What makes a better minibinder for nitrilotriacetate monooxygenase component B

The target is nitrilotriacetate monooxygenase component B from an unclassified Geomicrobium, and the sequence may be one domain of it.

Target sequence: MDDHLFRRAMANFTTGITVVTTENNREIHGMTANAFMSISLEPKLIAISVDHRTNMYKKITQSKRFAVNILDTSQEDISKLFANQVPGKEQFAFADFNGYPVIPEAMVQLLCTTYDEVEAGDHTIFIGEVQNMQLNDKDVEDPLVYYRGAYRSLNEKPQQ

Starting binder, 67 residues: GGGYMENFGDLTPEAQKKLMKKARALIRKMKREKLSPEEIKRKTIEFLEEEGLSQYVKYVDEIIAAA

Modelled complex:
Amino acid sequence: MDDHLFRRAMANFTTGITVVTTENNREIHGMTANAFMSISLEPKLIAISVDHRTNMYKKITQSKRFAVNILDTSQEDISKLFANQVPGKEQFAFADFNGYPVIPEAMVQLLCTTYDEVEAGDHTIFIGEVQNMQLNDKDVEDPLVYYRGAYRSLNEKPQQ
Amino acid sequence: GGGYMENFGDLTPEAQKKLMKKARALIRKMKREKLSPEEIKRKTIEFLEEEGLSQYVKYVDEIIAAA
Repeated sequence: MDDHLFRRAMANFTTGITVVTTENNREIHGMTANAFMSISLEPKLIAISVDHRTNMYKKITQSKRFAVNILDTSQEDISKLFANQVPGKEQFAFADFNGYPVIPEAMVQLLCTTYDEVEAGDHTIFIGEVQNMQLNDKDVEDPLVYYRGAYRSLNEKPQQ
Repeated sequence: GGGYMENFGDLTPEAQKKLMKKARALIRKMKREKLSPEEIKRKTIEFLEEEGLSQYVKYVDEIIAAA
């Protein structure tokens, strides 16, 4: 099976965009990711899939805690920053939420401790137990969307 | 990209080095197969983006020339 064809197939599954954040020895790291899913209500579990070749893989393995920051359309530049598509991430000002570094004003901030780690080929699935969360209710902002390698946004269709 | 198979460019230096070696090998193969300069450039950019090396796209002409 061709890798390029597989990636093209997966790109048809529309996703939101997150930035995963963690802290080790007072160093904060962020990584843009869209491999996120909800898992369980009891306990409250989510999962992220992290490539073994990333800095984030080692950092979460060591810290055993991370935040998932779900982005809105106003935060596309933040997504590009933590995807290394633009320079300057070292000057980014994270906020603190209950001892976690978070993206300020992200639509959702989920504070997790690692519940389990499942090696899955060239990735590890980090299952996170949600300890705290914040919803930043922004009446006019849509979620940041990713589809076929491009940032998108949702528009509410007019009612007729 | 998209879906659950994407990590947006957080590769370790070692992973970047290995992938750049693969990129150069791909370029040499395309040159041997006599693909046009435009096709070589397009496919090289595609490889860089798919493998999480988007920060190197601005250097693609230098990368192709050096391969």

Every verdict on binding below is computed from a modelled interface, and the structures are models too; nothing here was measured.

1. Briefly: F8L/E50N/E51W and binding? Prediction: Impairs it, so the parent (the best design so far) stays as it is. F8, in the binder's N-terminal loop, packs against target I17, T32, A33, N34, A83 and Y146; L8 only grazes T32, F82 and A83. On helix 2, E50 trades a hydrogen bond to target H4 for a backbone one to R7. E51 loses its salt bridge with target R7 and R53, and W51 merely rests on R7. Losing that negative charge beside two arginines probably hurts, though the three edits can't be separated.

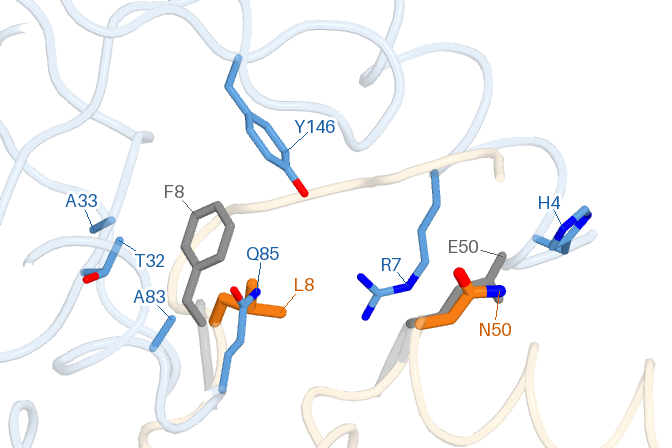
Close-up of F8L and E50N, with the old side chains in gray, the new ones in orange and target residues including H4, R7, T32, A83 and Y146 in blue. These views use one predicted model apiece and draw its polar contacts as dashes; only those that persist from model to model count as bonds in the text.

2. We're deciding which designs to keep, so should the G1R/A15L variant bind the target worse than the parent? Prediction: Yes, far worse, and the parent is kept. G1, at the start of the loop, has no lasting contact with the target. A15, on helix 1, packs against target R53. The model can't place the variant with any confidence, so its new contacts can't be read. One plausible reason is that leucine is too bulky for the spot alanine fills, but G1R may share the blame.

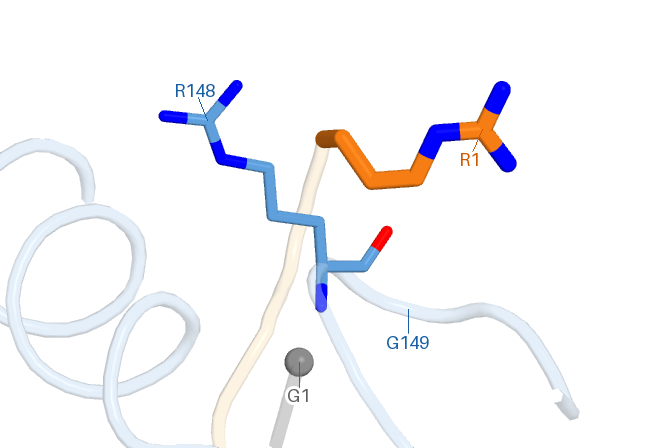
Close-up of G1R, with the variant laid onto the earlier design's pose near target R148 and G149.

3. What's the binding outcome of E6A/A15S? Prediction: No meaningful shift, and the parent stays. E6, in the loop, only brushes target R7 and N34, and A6 still grazes N34. On helix 1, S15 keeps the packing on target R53 and adds a side-chain hydrogen bond to that residue's backbone. Elsewhere, G9 gives up its backbone hydrogen bond to target N84. Serine is nearly as small as alanine, which probably explains why position 15 accepts it.

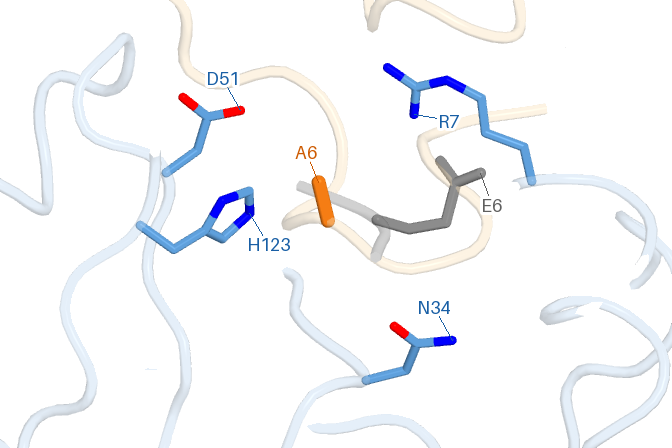
Close-up of E6A, with target R7, N34, D51 and H123 drawn.

4. In which direction does F8L/E50L/Q55L push binding? Prediction: Nowhere; it stays put, and so does the parent. L8 covers less of the target than F8 did, keeping T32 and A83 and pairing backbone to backbone with T32. L50 loses the hydrogen bond to target H4. In the C-terminal loop, Q55 barely met target N84, whereas L55 packs on N84, V86 and P87, and neighboring S54 now reaches Q85. The new greasy contact at 55 may offset what is lost at 8 and 50.

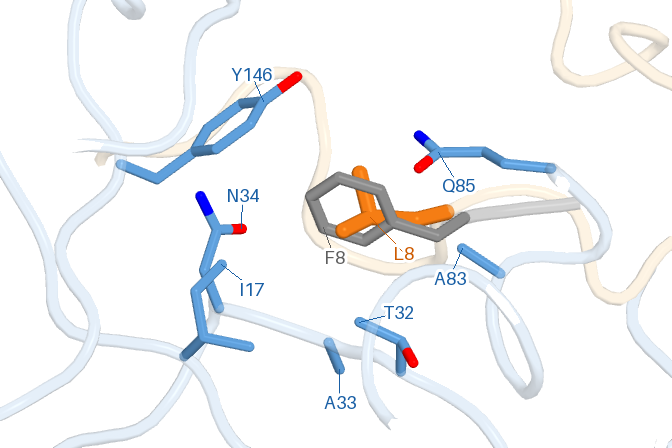
Close-up of F8L, with target residues including I17, T32, A33, A83 and Y146 drawn.

5. So if I introduce D10W/L19F, does binding go down? Prediction: Yes, it drops a long way, and the parent is retained. D10 is the loop's busiest residue: its side chain hydrogen-bonds to target H29 and N55 and to the backbone of N55 and M56, and its own backbone pairs with N55. L19, on helix 1, only skims R53. No trustworthy pose emerges for the variant. Tryptophan is large and uncharged, so it probably can't stand in for a small acid here, though L19F came along too.

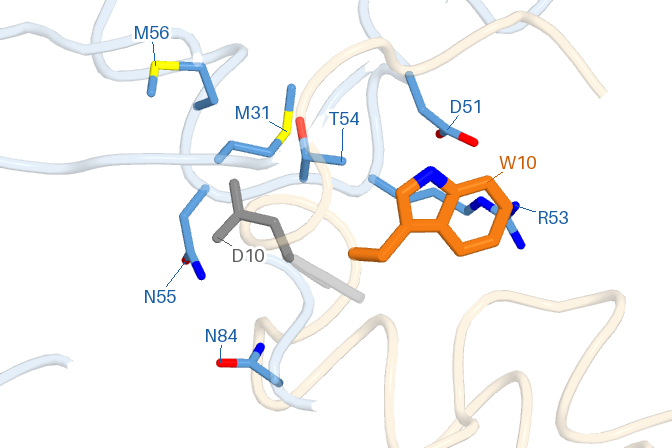
Close-up of D10W, with the variant laid onto the earlier design's pose among target residues including M31, R53, T54, N55 and M56.

6. Is Y4L/D10A/E50A likely to make the binder stickier toward the target? Prediction: No, likely much less sticky, and the parent holds its place. Y4, in the loop, has no settled contact at this stage, while E50 hydrogen-bonds to target H4. D10 again carries the dense set of bonds to H29, N55 and M56. The variant has no reliable pose. Alanine adds no bulk at 10, so the loss of the acid group itself is a likely reason, with the other two edits as possible contributors.

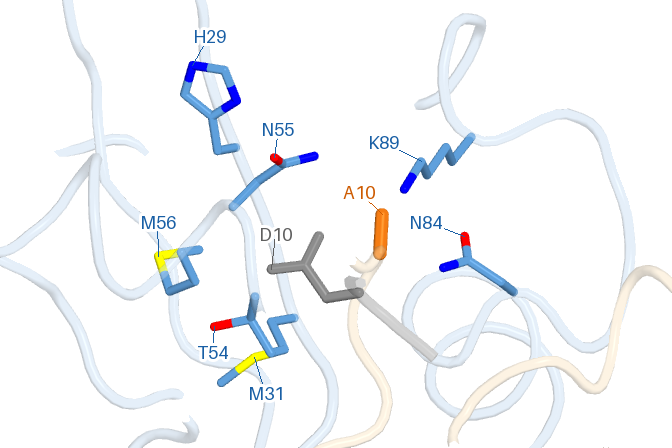
Close-up of D10A, with target residues including H29, T54, N55 and M56 drawn.

7. Briefly: G2H/Y4W and binding? Prediction: No effect, and the parent is unchanged. Both positions lie in the N-terminal loop, and neither has a lasting contact beforehand. H2 finds none either. W4 does settle on target F6 and M10, as a large aromatic ring can on greasy residues, and M5 moves onto Y146. Why these extra contacts bring no predicted gain isn't clear from the model.

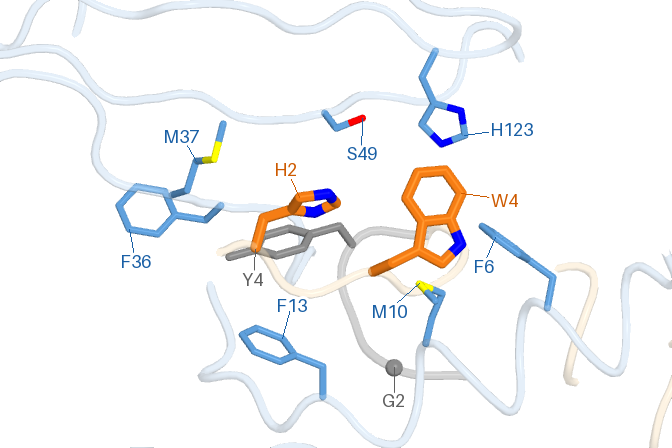
Close-up of Y4W and G2H, with target residues including F6, M10, F13 and M37 drawn.

8. May I ask whether the N7Y/E51F variant should bind the target worse than the parent? Prediction: Yes, worse, so the parent carries on. N7, in the loop, packs on target D51, but Y7 only grazes D51 and R7. On helix 2, F51 still lies against R7 but has no salt bridge with R7 and R53. Y4 picks up M10 and S54 picks up Q85, without rescuing the result. As in round 1, a negative charge is lost at 51, a plausible reason, though N7Y may matter as well.

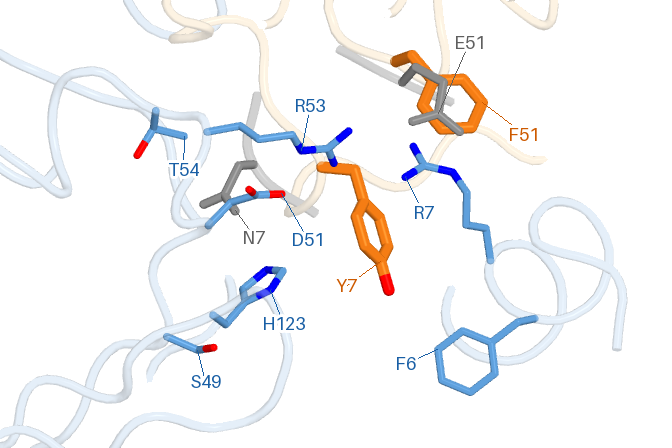
Close-up of N7Y and E51F, with target residues including R7, D51, R53 and T54 drawn.

9. What's the binding outcome of G9A/A15L? Prediction: A large reduction, and the parent remains. G9, in the loop, makes a backbone hydrogen bond to target N84, and A15 packs on R53 from helix 1. The variant can't be placed reliably. Round 3 lost the same G9 bond at no predicted cost, so that loss alone is a weak explanation. The bulk of L15, also present in round 2's failure, is a likelier one, but G9A isn't cleared.

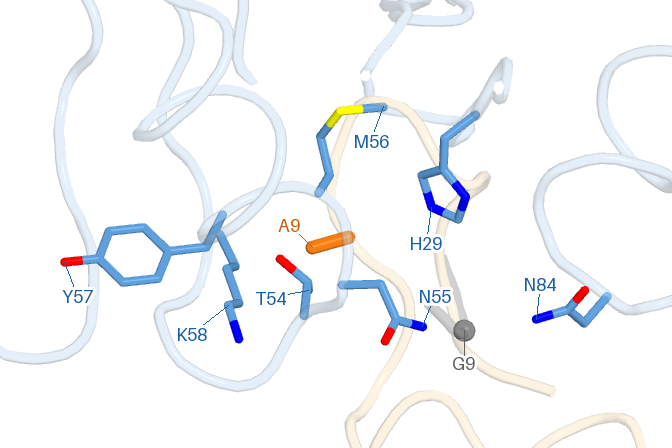
Close-up of G9A, with the variant laid onto the earlier design's pose near target residues including N55, M56 and N84.

10. In which direction does G1S/E46D/S54F push binding? Prediction: Upward, and all three edits go into the new parent. In the C-terminal loop, S54 barely met target Q85, while F54 packs on it. S1 now brushes R148 and G149. On helix 2, D46 gives up E46's contact with H4. Y4 gains M10, N7 gains V50, and G9 loses its bond to N84. The broader surface of phenylalanine at 54 probably helps, but the edits arrived together.

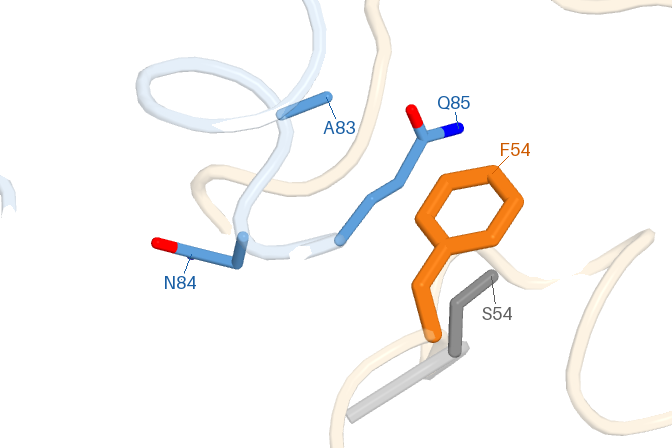
Close-up of S54F, with target A83, N84 and Q85 drawn.

11. So if I introduce E6A/F8Y/E50K, does binding go down? Prediction: Yes, it drops heavily, and the parent from round 10 stays. In that parent, E6 pairs backbone to backbone with target N34 and A35 and packs on A35 and H123; A6 only skims T32 and N34. Y8 leaves F8's pocket altogether and hovers near D51 and R53. K50 loses the bond to H4 and sits against R7. Tyrosine's polar hydroxyl may suit that mostly greasy pocket poorly, though no single edit can be blamed.

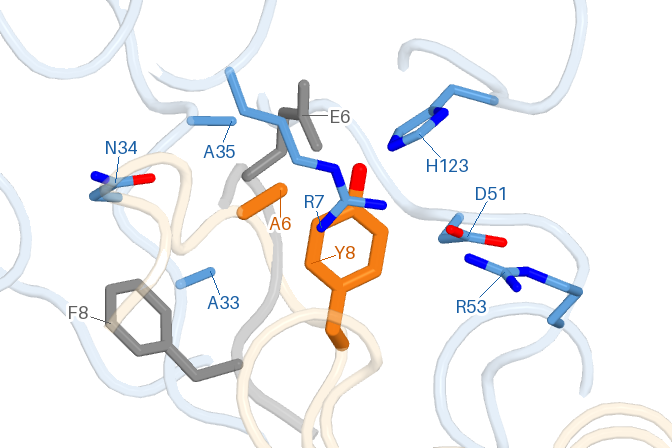
Close-up of F8Y and E6A, with target residues including A33, N34, A35, D51 and H123 drawn.

12. Is Y4F/E50D likely to make the binder stickier toward the target? Prediction: No, likely less sticky, so the parent is kept. Y4 now packs on target R7, M10 and A11, and F4 loses A11. D50 keeps the hydrogen bond to H4 and adds a backbone one to R7. Nearby, E6 loses its contacts with A35, and F8 loses A33. Phenylalanine lacks tyrosine's polar hydroxyl, which may matter at this partly polar site, but the pair can't be split here.

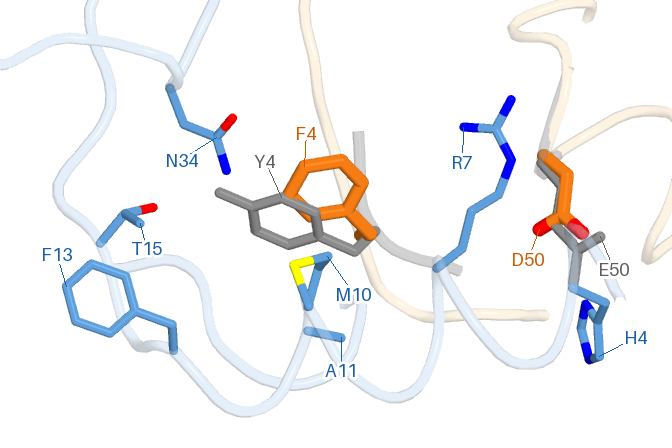
Close-up of Y4F and E50D, with target residues including H4, R7, M10 and A11 drawn.

13. Briefly: M5Q/E50D and binding? Prediction: Improves it, and both edits join the parent. M5, in the loop, only grazed target N34, while Q5 makes a backbone hydrogen bond to it. On helix 2, D50 still bonds to H4 and gains a backbone bond and packing at R7. Aspartate keeps the negative charge near R7, which probably helps it fit. E50D also appeared in round 12's weaker variant, so its own share is uncertain.

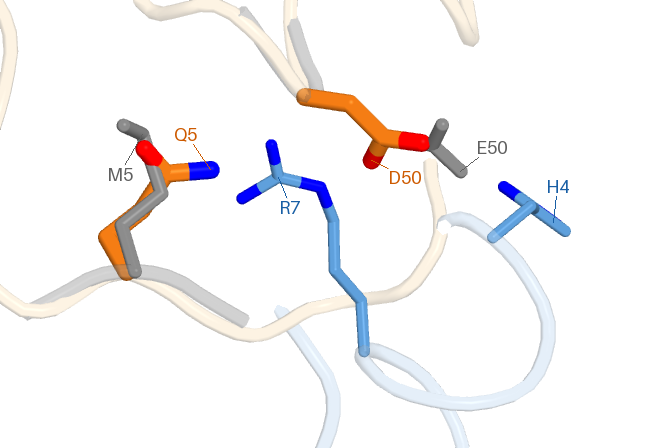
Close-up of E50D and M5Q, with target H4 and R7 drawn.

14. Again with an eye to what to keep, should the Y4W/E6N/K58P variant bind worse than the parent? Prediction: No, about the same, and the parent stands. W4 holds target R7 and M10 and adds a backbone hydrogen bond to R7, but loses A11. N6 keeps E6's backbone pairing with N34 and A35 and adds a hydrogen bond to H123. D50 loses its bond to H4. K58, near the C-terminus, touches nothing steadily before or after. Asparagine is also polar, which probably lets it replace glutamate.

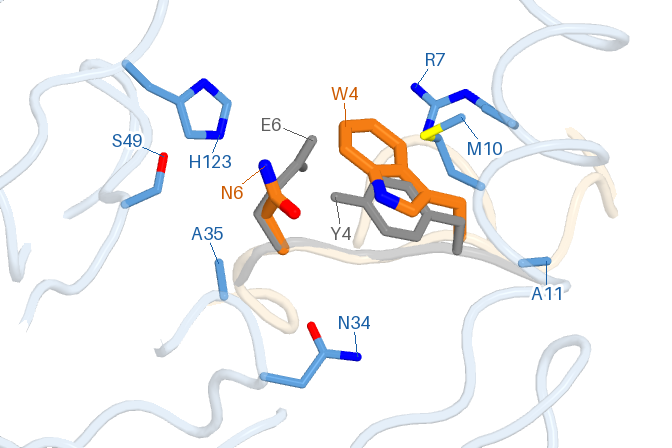
Close-up of E6N and Y4W, with target residues including R7, M10, A35 and H123 drawn.

15. What's the binding outcome of Y4W/E6N? Prediction: No meaningful shift, and the parent is unchanged. This is round 14 without K58P, and the contacts are the same: W4 on target R7 and M10, N6 bonded to H123, and D50 without its bond to H4. So K58P makes no visible difference in this setting, as expected for a residue away from the interface. Tryptophan, like tyrosine, is a large aromatic with a polar group, which may be why position 4 takes either.

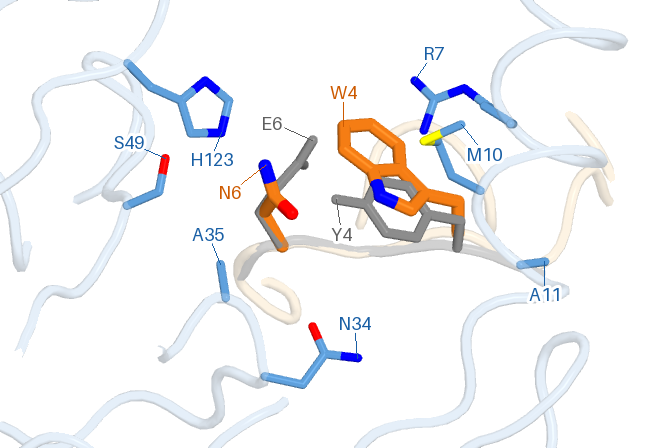
Close-up of E6N and Y4W without the K58 edit, with target residues including R7, M10, N34 and H123 drawn.

16. In which direction does Y4V/N7T/D10W push binding? Prediction: Sharply downward, and the parent survives. Y4 packs on target R7, M10 and A11. N7 packs on M31 and T54, and its side chain bonds to the backbone of S49 and D51. D10 holds H29, N55 and M56. The variant has no dependable pose, so none of these contacts can be traced. Losing the acid at 10 is again a likely cause, with V4 and T7 possibly adding to it.

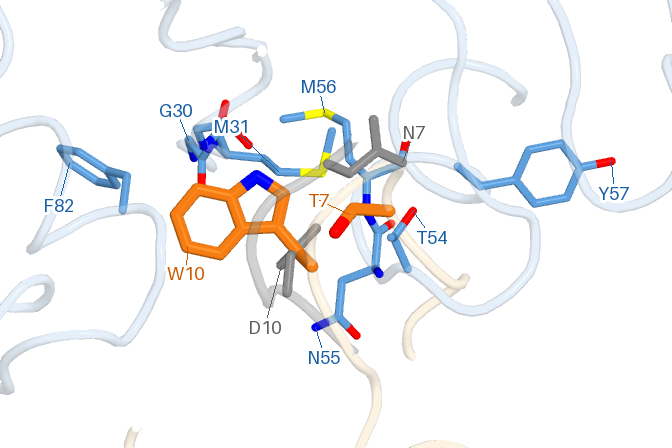
Close-up of D10W and N7T, with the variant laid onto the earlier design's pose near target residues including M31, T54, N55 and M56.

17. So if I introduce L11H/T12V, does binding go down? Prediction: Yes, it drops, and the parent stays. Both residues sit in the loop just before helix 1. H11 still packs on target R53, as L11 did. V12 keeps the backbone pairing with R53 but swaps T54 for R53 in its packing. Q5 trades its backbone bond to N34 for a bond to Y146. Histidine can carry a positive charge, which may be unwelcome beside R53, but T12V can't be ruled out.

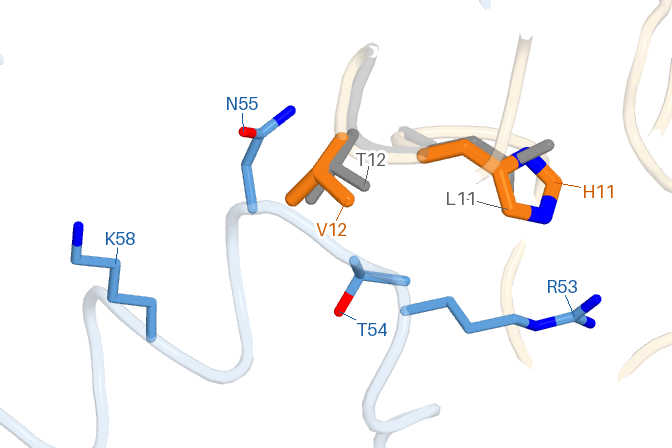
Close-up of T12V and L11H, with target R53, T54, N55 and K58 drawn.

18. Is Q5N/N7Q/D50E likely to make the binder stickier toward the target? Prediction: No, likely less sticky, and the parent is kept. N5 keeps the backbone bond to target N34 and adds one to Y146. Q7 still bonds to the backbone of S49 and D51 and gains V50 and H123. E50 holds H4 and R7 just as D50 does. Only E6's backbone pairing with A35 disappears. With so much kept or gained, the contacts don't really explain the drop.

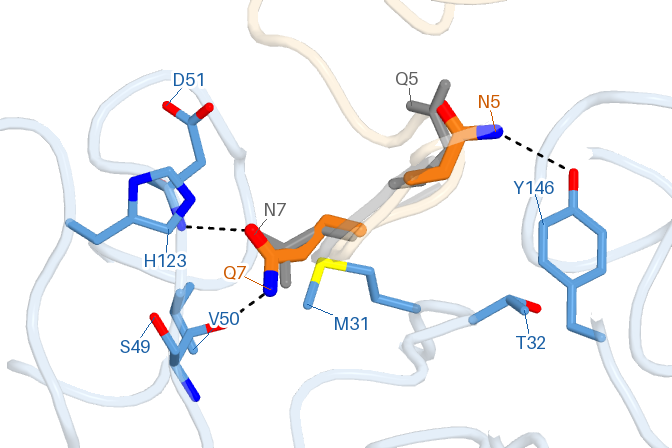
Close-up of N7Q and Q5N, with target residues including M31, S49, D51, H123 and Y146 drawn.

19. Briefly: E6N/K58P and binding? Prediction: No effect, and the parent is unchanged. N6 keeps the backbone pairing with target N34 and A35 and the packing on A35, and it exchanges E6's packing on H123 for a hydrogen bond to it. P58, like K58, stays clear of the target. One polar side chain replacing another is probably a near-even trade here.

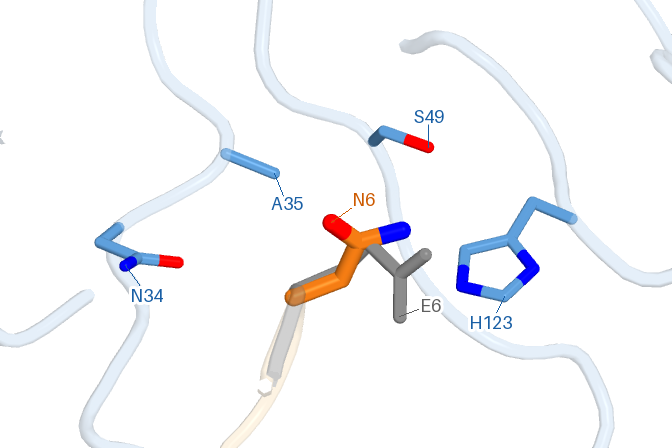
Close-up of E6N, with target N34, A35, S49 and H123 drawn.

The best design overall is therefore the parent set in round 13, which carries G1S/M5Q/E46D/E50D/S54F and is predicted to bind far better than the start.

Final binder: SGGYQENFGDLTPEAQKKLMKKARALIRKMKREKLSPEEIKRKTIDFLEDEGLFQYVKYVDEIIAAA

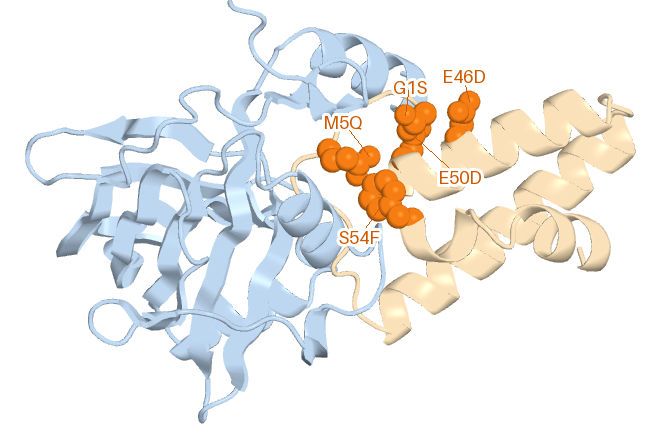
The whole final complex, with the target in pale blue, the binder in pale orange and the side chains that differ from the start as orange spheres.

What does this target want from a binder? The predictions favor a loop that keeps D10 above all: every variant without that acid fell far behind, though always alongside other edits. Position 8 wants a greasy side chain. Phenylalanine fills the pocket best, leucine gave mixed results, and tyrosine appeared only in a failed group. Position 4 favors a large aromatic with a polar group, tyrosine or tryptophan. Position 6 takes glutamate or asparagine, N7 is best left alone, and L11 and T12 are safer unchanged as a pair.

On the helices, position 15 should stay small: serine passes, while leucine was present in two large drops. E51 should keep its negative charge facing target R7 and R53, since both aromatic replacements came with weaker predictions. Position 50 is more forgiving, but an acid suits it, and lysine is a poor bet beside R7. At the far end, F54 against target Q85 came in with an improvement, as did Q5 and D50 later, though none of them was tested alone. Position 58 seems free to vary.